Designing a minibinder for a bacterial adenosine nucleotide hydrolase

The binder covers a surface of mostly loops, with adjoining helix and strand residues, on an adenosine nucleotide hydrolase from Pseudomonadota. All structures and outcomes here are computed predictions, untested by experiment.

Target sequence: MGLLKKPEILKVSEVARSRLFTIQEVSLVFSNGERRIYERMKPSSREAVMILALDGDSVLLIEEYAVGLESYELGFPKGLIDPGETPLQAAQRELKEEVGYGARKTELLASLTMAPSYFSSRMNIIVAEDLYPEKLEGDEPEPLILHRWPLNDLLSLLEKDQFSEARNVSALFLLREWLTRQGRLV

Starting binder, 94 residues: MKKKEFKTAKELLKYAEKNGIGQYYTGDDDKGYELMLVLKKENGKYILTLYIVDDKNGNDDIEVKKVVVDEKELEKAYQELLKIFKKYEKKFKK

Computed backbone of the complex, before any changes:
């Protein structure tokens, strides 16, 4: 890594707003004096969690409607971190809300970005094990369809058209590597 | 509608001791907002914070009020924050 100095932010202004999205313009001056104006999505104060919930020899997946694709997508349970929560606490709550299980063991596996040039969102990938029944009231518009996918067949998910989100694919390979290091994947 | 409610600070604290954090909330699924009262214990003090949480509308969460108290004062602070909570809850239902 070079000895780069971060540019100074001179001004941040809103250039567009909808109900969900706010686009900002950011004026910068770099340490060499170069000035640039960039656009970004307004940074979120909340990070997210994605839960790799292991139930015996399977991992849990859900089907959820994705309005951006106008279809149901297959993926790992995920949700936003509430104020005051750690990522592990949020994972416990989201798992109970979406899937109806708590977990006696949880571990942070990775923290991912999606498009850091203009989108600051972070997804915390968490493995959850030793599941037990405990349901919390969720806010989904319809029941989520639960799938149990065999750990010895994880890569077949890559053949499913509904399993398409880059963060789900990244989490899949992170899980596979984590299991391999533990000698739990043949 | 999404909610988790506790009548006393003792009940919320018991939940917090089990889960690492105490959360009292109600939400409006149609409007995509929650009112959330969070209890944490740090350095021998109890921290109660009332938030307006935006789940679906792209707005930042708002810290409405934060109090830091000893255990002796926890129930009083909790009940005072619940009054504020109920005032905001009426606004969201309209």
């Amino acid at each position: 890594m070079g000895l780069l100095k971060k540019p100074e932010i001179l001004k941040v202004s809103e250039v567009a707003r909808s109900r969900l999205f706010t686009i900002q313009e950011v004026s910068l001056v770099f340490s060499n004096g170069e000035r640039r104006i960039y656009e970004r999505m307004k940074p979120s104060s909340r990070e997210a969690v994605m839960i790799l919930a292991l139930d015996g020899d399977s991992v849990l997946l859900i089907e959820e409607y994705a309005v951006g694709l106008e279809s149901y997508e297959l993926g790992f349970p995920k949700g936003l971190i509430d104020p005051g929560e750690t990522p592990l606490q949020a994972a416990q709550r989201e798992l109970k809300e979406e899937v109806g299980y708590g977990a006696r063991k949880t571990e942070l596996l990775a923290s991912l970005t999606m498009a850091p040039s203009y989108f600051s969102s972070r997804m915390n990938i968490i493995v959850a094990e030793d599941l037990y029944p405990e349901k919390l009231e969720g806010d989904e518009p319809e029941p989520l369809i639960l799938h149990r996918w065999p750990l010895n067949d994880l890569l077949s998910l890559l053949e499913k058209d509904q399993f398409s989100e880059a963060r789900n694919v990244s989490a899949l390979f992170l899980l596979r590597e984590w299991l391999t290091r533990q000698g739990r994947l043949v | 509608m999404k909610k988790k409610e506790f009548k006393t600070a003792k009940e919320l604290l018991k939940y917090a001791e089990k889960n690492g954090i105490g959360q009292y909330y109600t939400g409006d699924d149609d409007k995509g907002y929650e009112l959330m009262l969070v209890l944490k214990k740090e350095n021998g003090k109890y921290i109660l914070t009332l938030y307006i949480v935006d789940d679906k509308n792209g707005n930042d969460d708002i810290e409405v009020k934060k109090v830091v108290v000893d255990e002796k004062e926890l129930e009083k602070a909790y009940q005072e924050l619940l009054k504020i909570f109920k005032k905001y809850e009426k606004k969201f239902k309209k």

Each step alters the best design so far and is compared with it. Replacements carry forward only where stated.

1. Problem: The binder's loop residue Asp55 forms a salt bridge with target Arg46. What does D55S do? Solution: Predicted affinity is about the same. Ser55 only grazes target Leu20, so the bridge seems dispensable.

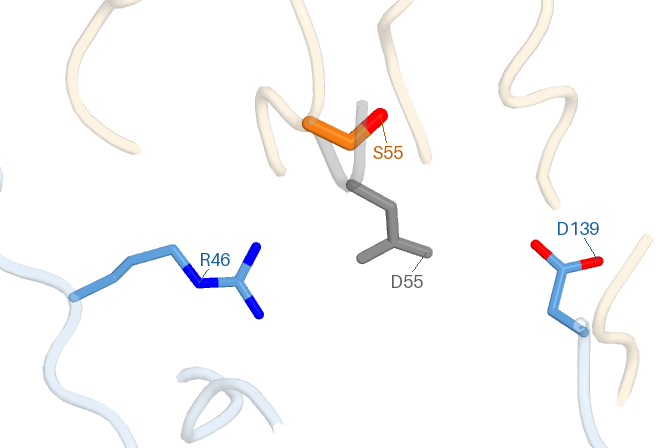
D55S near target Arg46 and Asp139, with the old side chain gray, the new one orange and target residues blue. Here and below, any dashes link polar atoms that lie close in one sampled model; the text follows the consensus of the predictions, so the two can differ.

2. Problem: Ile21, in a binder loop, rests against target Gly84, Glu85 and Gln89. How does I21S fare? Solution: This is expected to be a much weaker binder. No reliable bound arrangement emerges, probably because small, polar serine cannot supply isoleucine's packing.

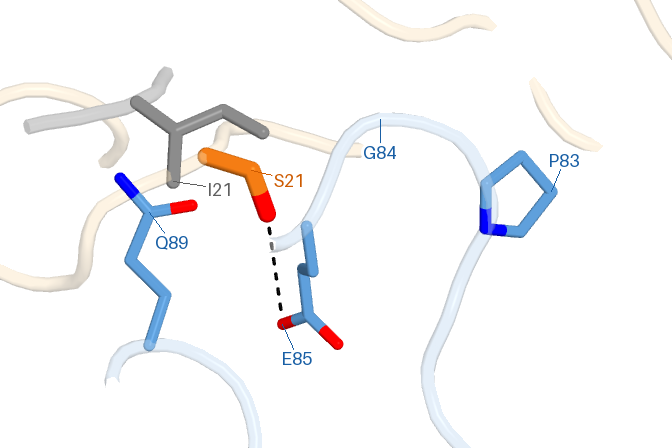
I21S beside target Gly84, Glu85 and Gln89.

3. Problem: Binder Asn19, in the first helix, brushes target Gln89 and Lys96. What if N19Q is combined with I21V at that nearby packing position? Solution: Predicted affinity is lower, and the binder's placement is uncertain. Valine may be too short, though either replacement could be responsible.

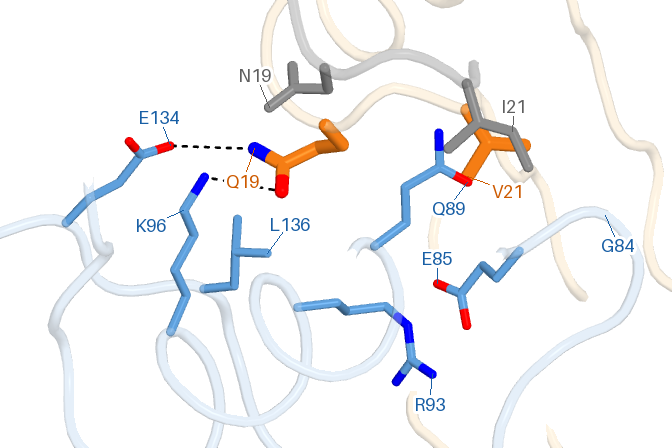
N19Q and I21V with target Glu85, Gln89 and Lys96.

4. Problem: Gln23, on the binder's first strand, hydrogen-bonds to target Glu85, while Asp55 pairs with target Arg46. What follows from Q23H with D55R? Solution: Predicted affinity hardly moves. His23 lies against Glu85 and hydrogen-bonds to the target's Pro83 backbone. Arg55 bridges to target Asp82 but sits near the like-charged Arg46, against which binder Asp61 stops packing. Gains and losses may cancel.

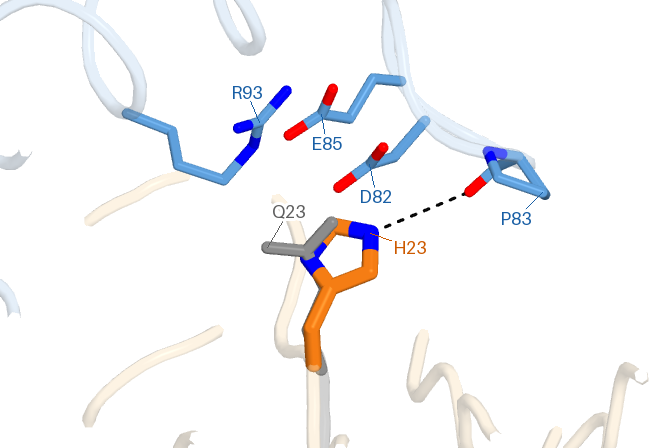
Q23H with target Asp82, Pro83 and Glu85.

5. Problem: The binder's loop residue Lys2 makes a salt bridge with target Glu97. What is the effect of K2I? Solution: A weaker binder is expected. It cannot be placed with confidence, plausibly because isoleucine offers Glu97 no opposite charge.

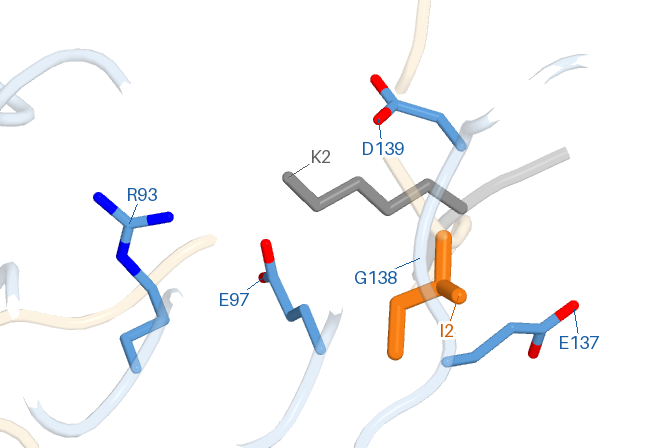
K2I near target Arg93, Glu97 and Asp139.

6. Problem: Met36, on the binder's second strand, leans on target Asp82. What happens with M36A? Solution: Predicted affinity is lower. The bound geometry is unclear, but alanine probably leaves a gap that methionine fills.

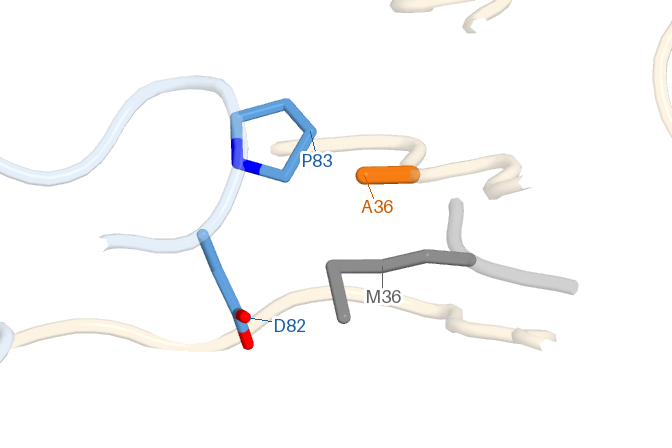
M36A beside target Asp82 and Pro83.

7. Problem: In the binder's loops, Asp29 has no steady target partner and Asp55 pairs with target Arg46. How do D29R and D55E fare together? Solution: Predicted affinity is higher, and both carry forward. Arg29 makes a backbone hydrogen bond with target Arg19, against which Glu55 packs. Binder Glu34 gains a salt bridge to Arg46, while Val53 leaves target Pro83. Engaging Arg19 may help, but this step cannot separate the replacements.

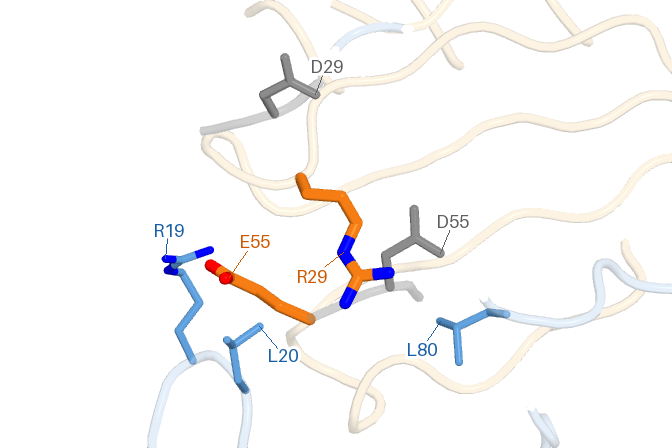
D29R and D55E near target Arg19 and Leu20, with the old binder laid onto the new pose.

8. Problem: Met1, at the binder's tip, only skims target Asp139. What does M1R bring? Solution: It is expected to be a stronger binder, and Arg1 is kept. On the target, Arg1 bridges to Asp82, lies against Glu97 and makes a backbone hydrogen bond with Asp139. Reaching this acidic cluster apparently outweighs the nearby positive charge of target Arg93 and the loss of binder Lys2's salt bridge.

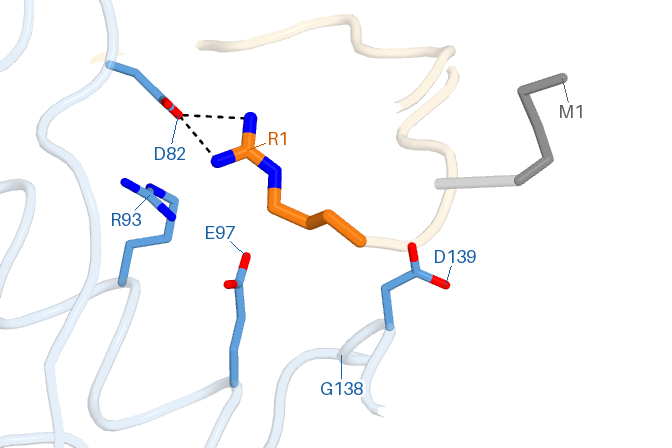
M1R among target Asp82, Arg93, Glu97 and Asp139, with the old binder laid onto the new pose.

9. Problem: Binder Glu55 now has a backbone hydrogen bond with target Arg17. What does E55S change? Solution: Predicted affinity is higher, so Ser55 joins the best design so far. It nestles against target Arg19. A small, neutral residue may fit this loop better, though the contacts do not establish why.

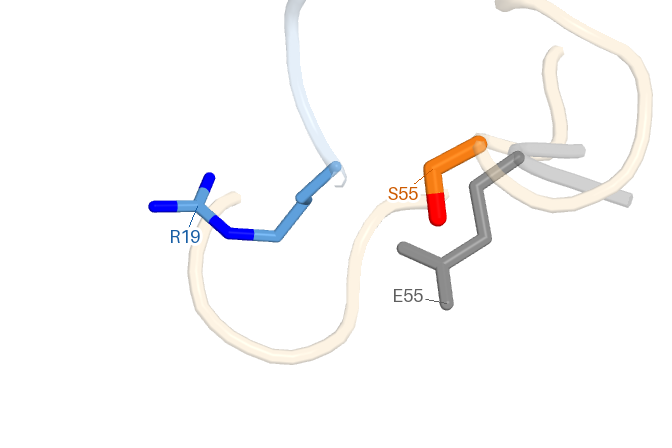
E55S beside target Arg19.

10. Problem: Tyr51, on the binder's third strand, covers target Pro83, and Ser55 touches target Arg19. What about Y51M with S55D? Solution: Predicted affinity is far lower, with no dependable pose. Aromatic rings stack well on proline, and aspartate and serine are comparable in step 1, so losing tyrosine is the likelier cause, although it is not isolated.

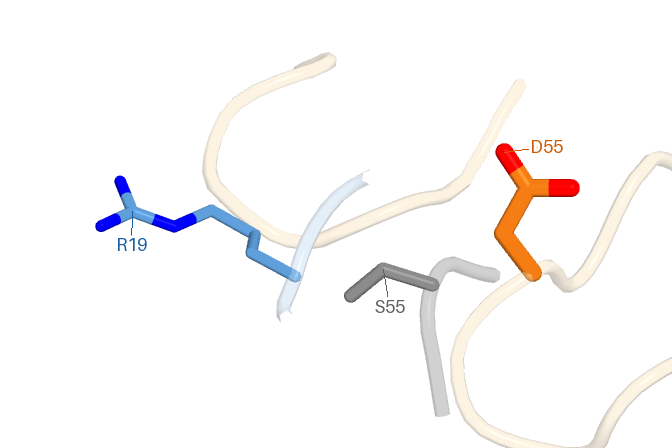
S55D beside target Arg19.

11. Problem: Binder Met36 now contacts both Asp82 and Pro83 of the target. How does M36W do? Solution: The variant is expected to be a weaker binder. Trp36 keeps both partners, but binder Asn19 loses its hydrogen bond to target Lys96, and Ser55 and Asn59 lose contacts with target Arg19. The bulky ring may shift the binder.

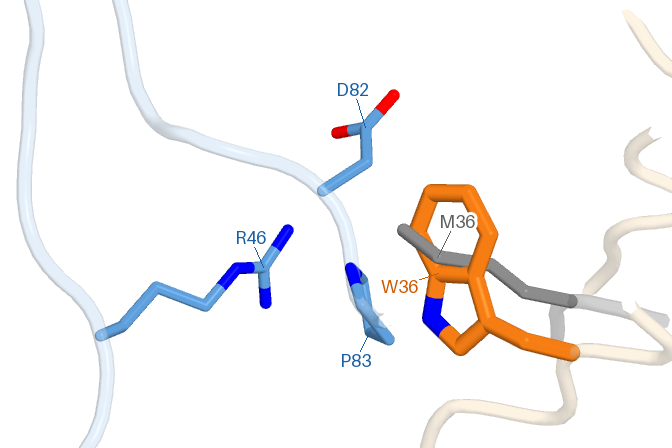
M36W with target Arg46, Asp82 and Pro83.

12. Problem: In a binder loop, Asp60 pairs with target Lys42, while Asp61 engages target Ser45, Arg46 and Pro83. What comes of D60E with D61N? Solution: Predicted affinity is much lower. Glu60 finds no steady partner, Asn61 retains only Pro83, and neighbouring residues trade contacts with target Arg17 and Arg19 for others. Side-chain length, charge or both probably matter against this basic patch.

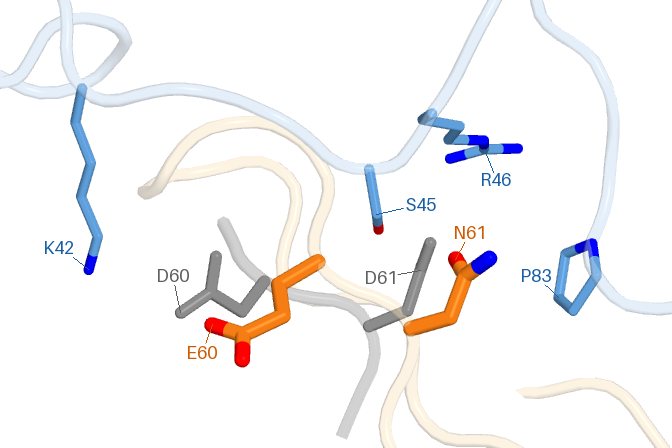
D60E and D61N with target Lys42, Ser45, Arg46 and Pro83.

13. Problem: Binder Ile21 is the loop residue seen packing by target Glu85 and Gln89. What does I21E do? Solution: A far weaker binder is expected, and its position is unresolved. Glutamate likely sacrifices nonpolar packing while repelling Glu85.

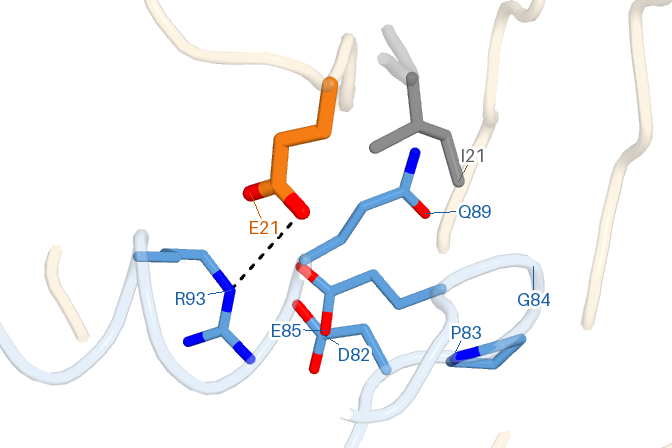
I21E near target Gly84, Glu85 and Gln89.

14. Problem: Binder Arg29 has a backbone hydrogen bond with target Arg19. What happens when R29E reverses its charge? Solution: Predicted affinity is far lower. That bond survives, but binder Asn59, Asp60 and Asp61 lose contacts with target Arg19, Lys42 and Arg46, respectively. The added negative charge may unsettle this acidic binder loop indirectly.

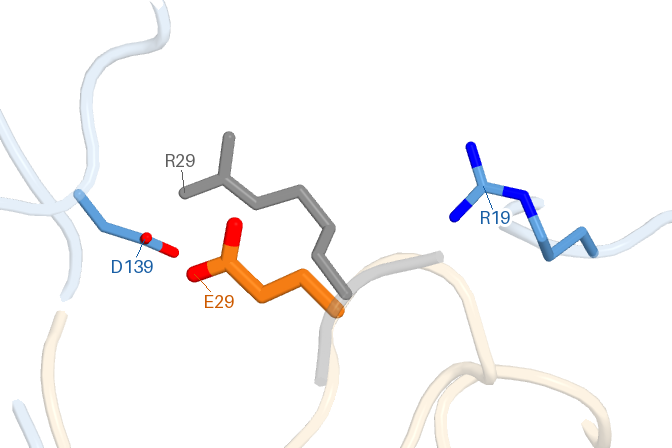
R29E with target Arg19 and Asp139.

15. Problem: Lys18, in the binder's first helix, bridges to target Glu134, and Met36 rests on target Asp82 and Pro83. How do K18R and M36F fare? Solution: Predicted affinity is higher, and both are kept. Each retains its partners, while binder Lys4 gains a salt bridge to target Glu97 and Asp61 loses its bridge to target Arg46. Phenylalanine may fit more snugly, but Arg18 could equally contribute.

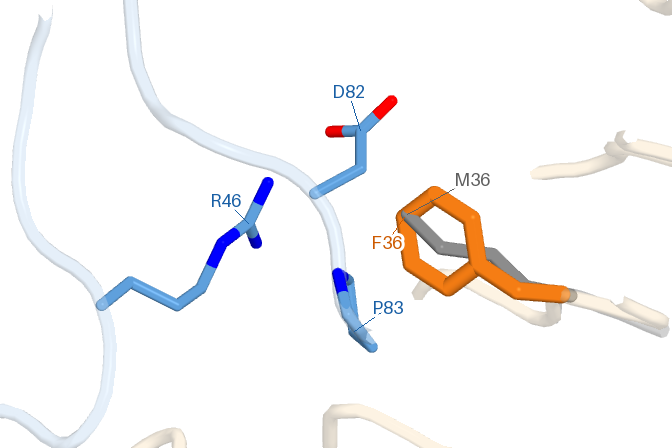
M36F with target Arg46, Asp82 and Pro83.

16. Problem: Glu34, on the binder's second strand, pairs with target Arg46. What results from E34R? Solution: This is expected to be a weaker binder. Arg34 bridges to target Asp82 instead, which apparently does not repay placing a positive charge beside Arg46.

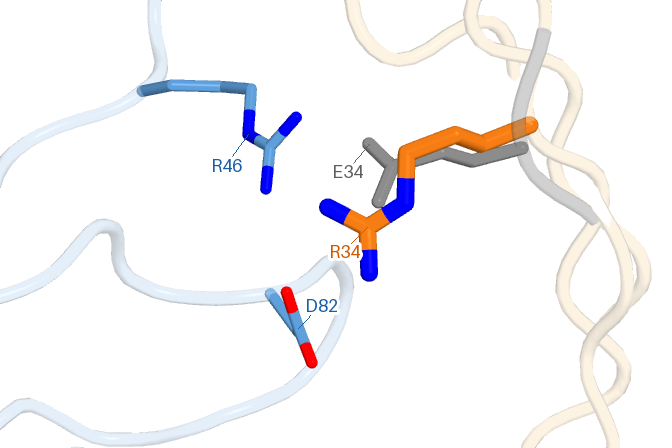
E34R with target Arg46 and Asp82.

17. Problem: Binder Glu34 bridges to target Arg46, and Phe36 lies over target Asp82 and Pro83. What do E34Q and F36Y do together? Solution: Predicted affinity is lower. Both new residues hydrogen-bond to Arg46, and Tyr36 also bonds to Asp82 while keeping its packing, but binder Ser55 loses target Arg17 and Arg19. Neutral hydrogen bonds may not replace the charge pair, or the hydroxyl may be costly to bury.

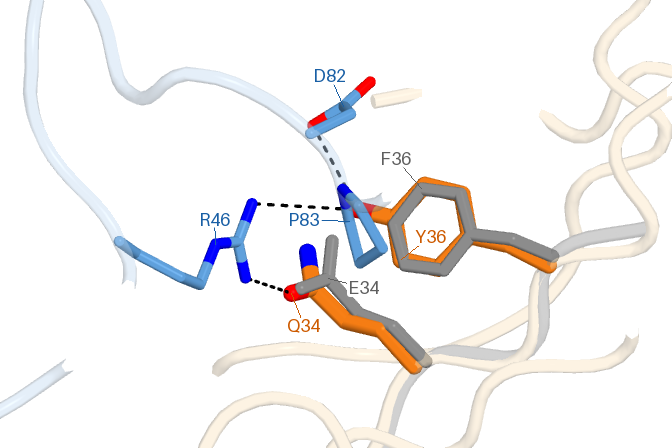
E34Q and F36Y with target Arg46, Asp82 and Pro83.

The best design overall comes from step 15 and carries M1R, K18R, D29R, M36F and D55S relative to the start. Its predicted affinity is far higher, and its interface is modelled with confidence.

Final sequence: RKKKEFKTAKELLKYAERNGIGQYYTGDRDKGYELFLVLKKENGKYILTLYIVDSKNGNDDIEVKKVVVDEKELEKAYQELLKIFKKYEKKFKK

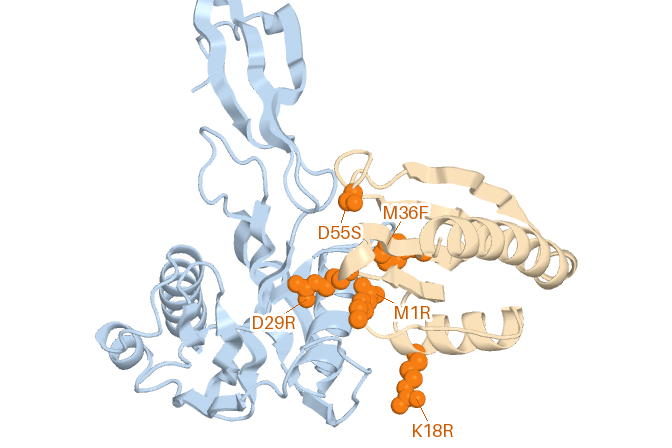
The final complex, with the target pale blue, the binder pale orange and side chains that differ from the start as orange spheres.

What does this target want from a binder? The predictions favor nonpolar packing along the target stretch from Asp82 to Gln89, supplied by binder Ile21, Phe36 and Tyr51. The case for isoleucine is clearest, since serine and glutamate there are both very costly. Position 36 appears to suit methionine or phenylalanine, with alanine too small and tryptophan too large. The evidence for Phe36 and Tyr51 comes only from paired replacements.

Around that core, the predictions favor complementary charges: binder Arg1 facing target Asp82 and Glu97, a basic residue at 18 facing target Glu134, Glu34 facing target Arg46, and Asp60 and Asp61 beside target Lys42 and Ser45. Near target Arg19, they favor arginine at binder position 29 and serine over glutamate at 55. They argue against reversing the charge at 29 or 34, altering the Asp60 and Asp61 pair, or leaving target Glu97 without a positive partner.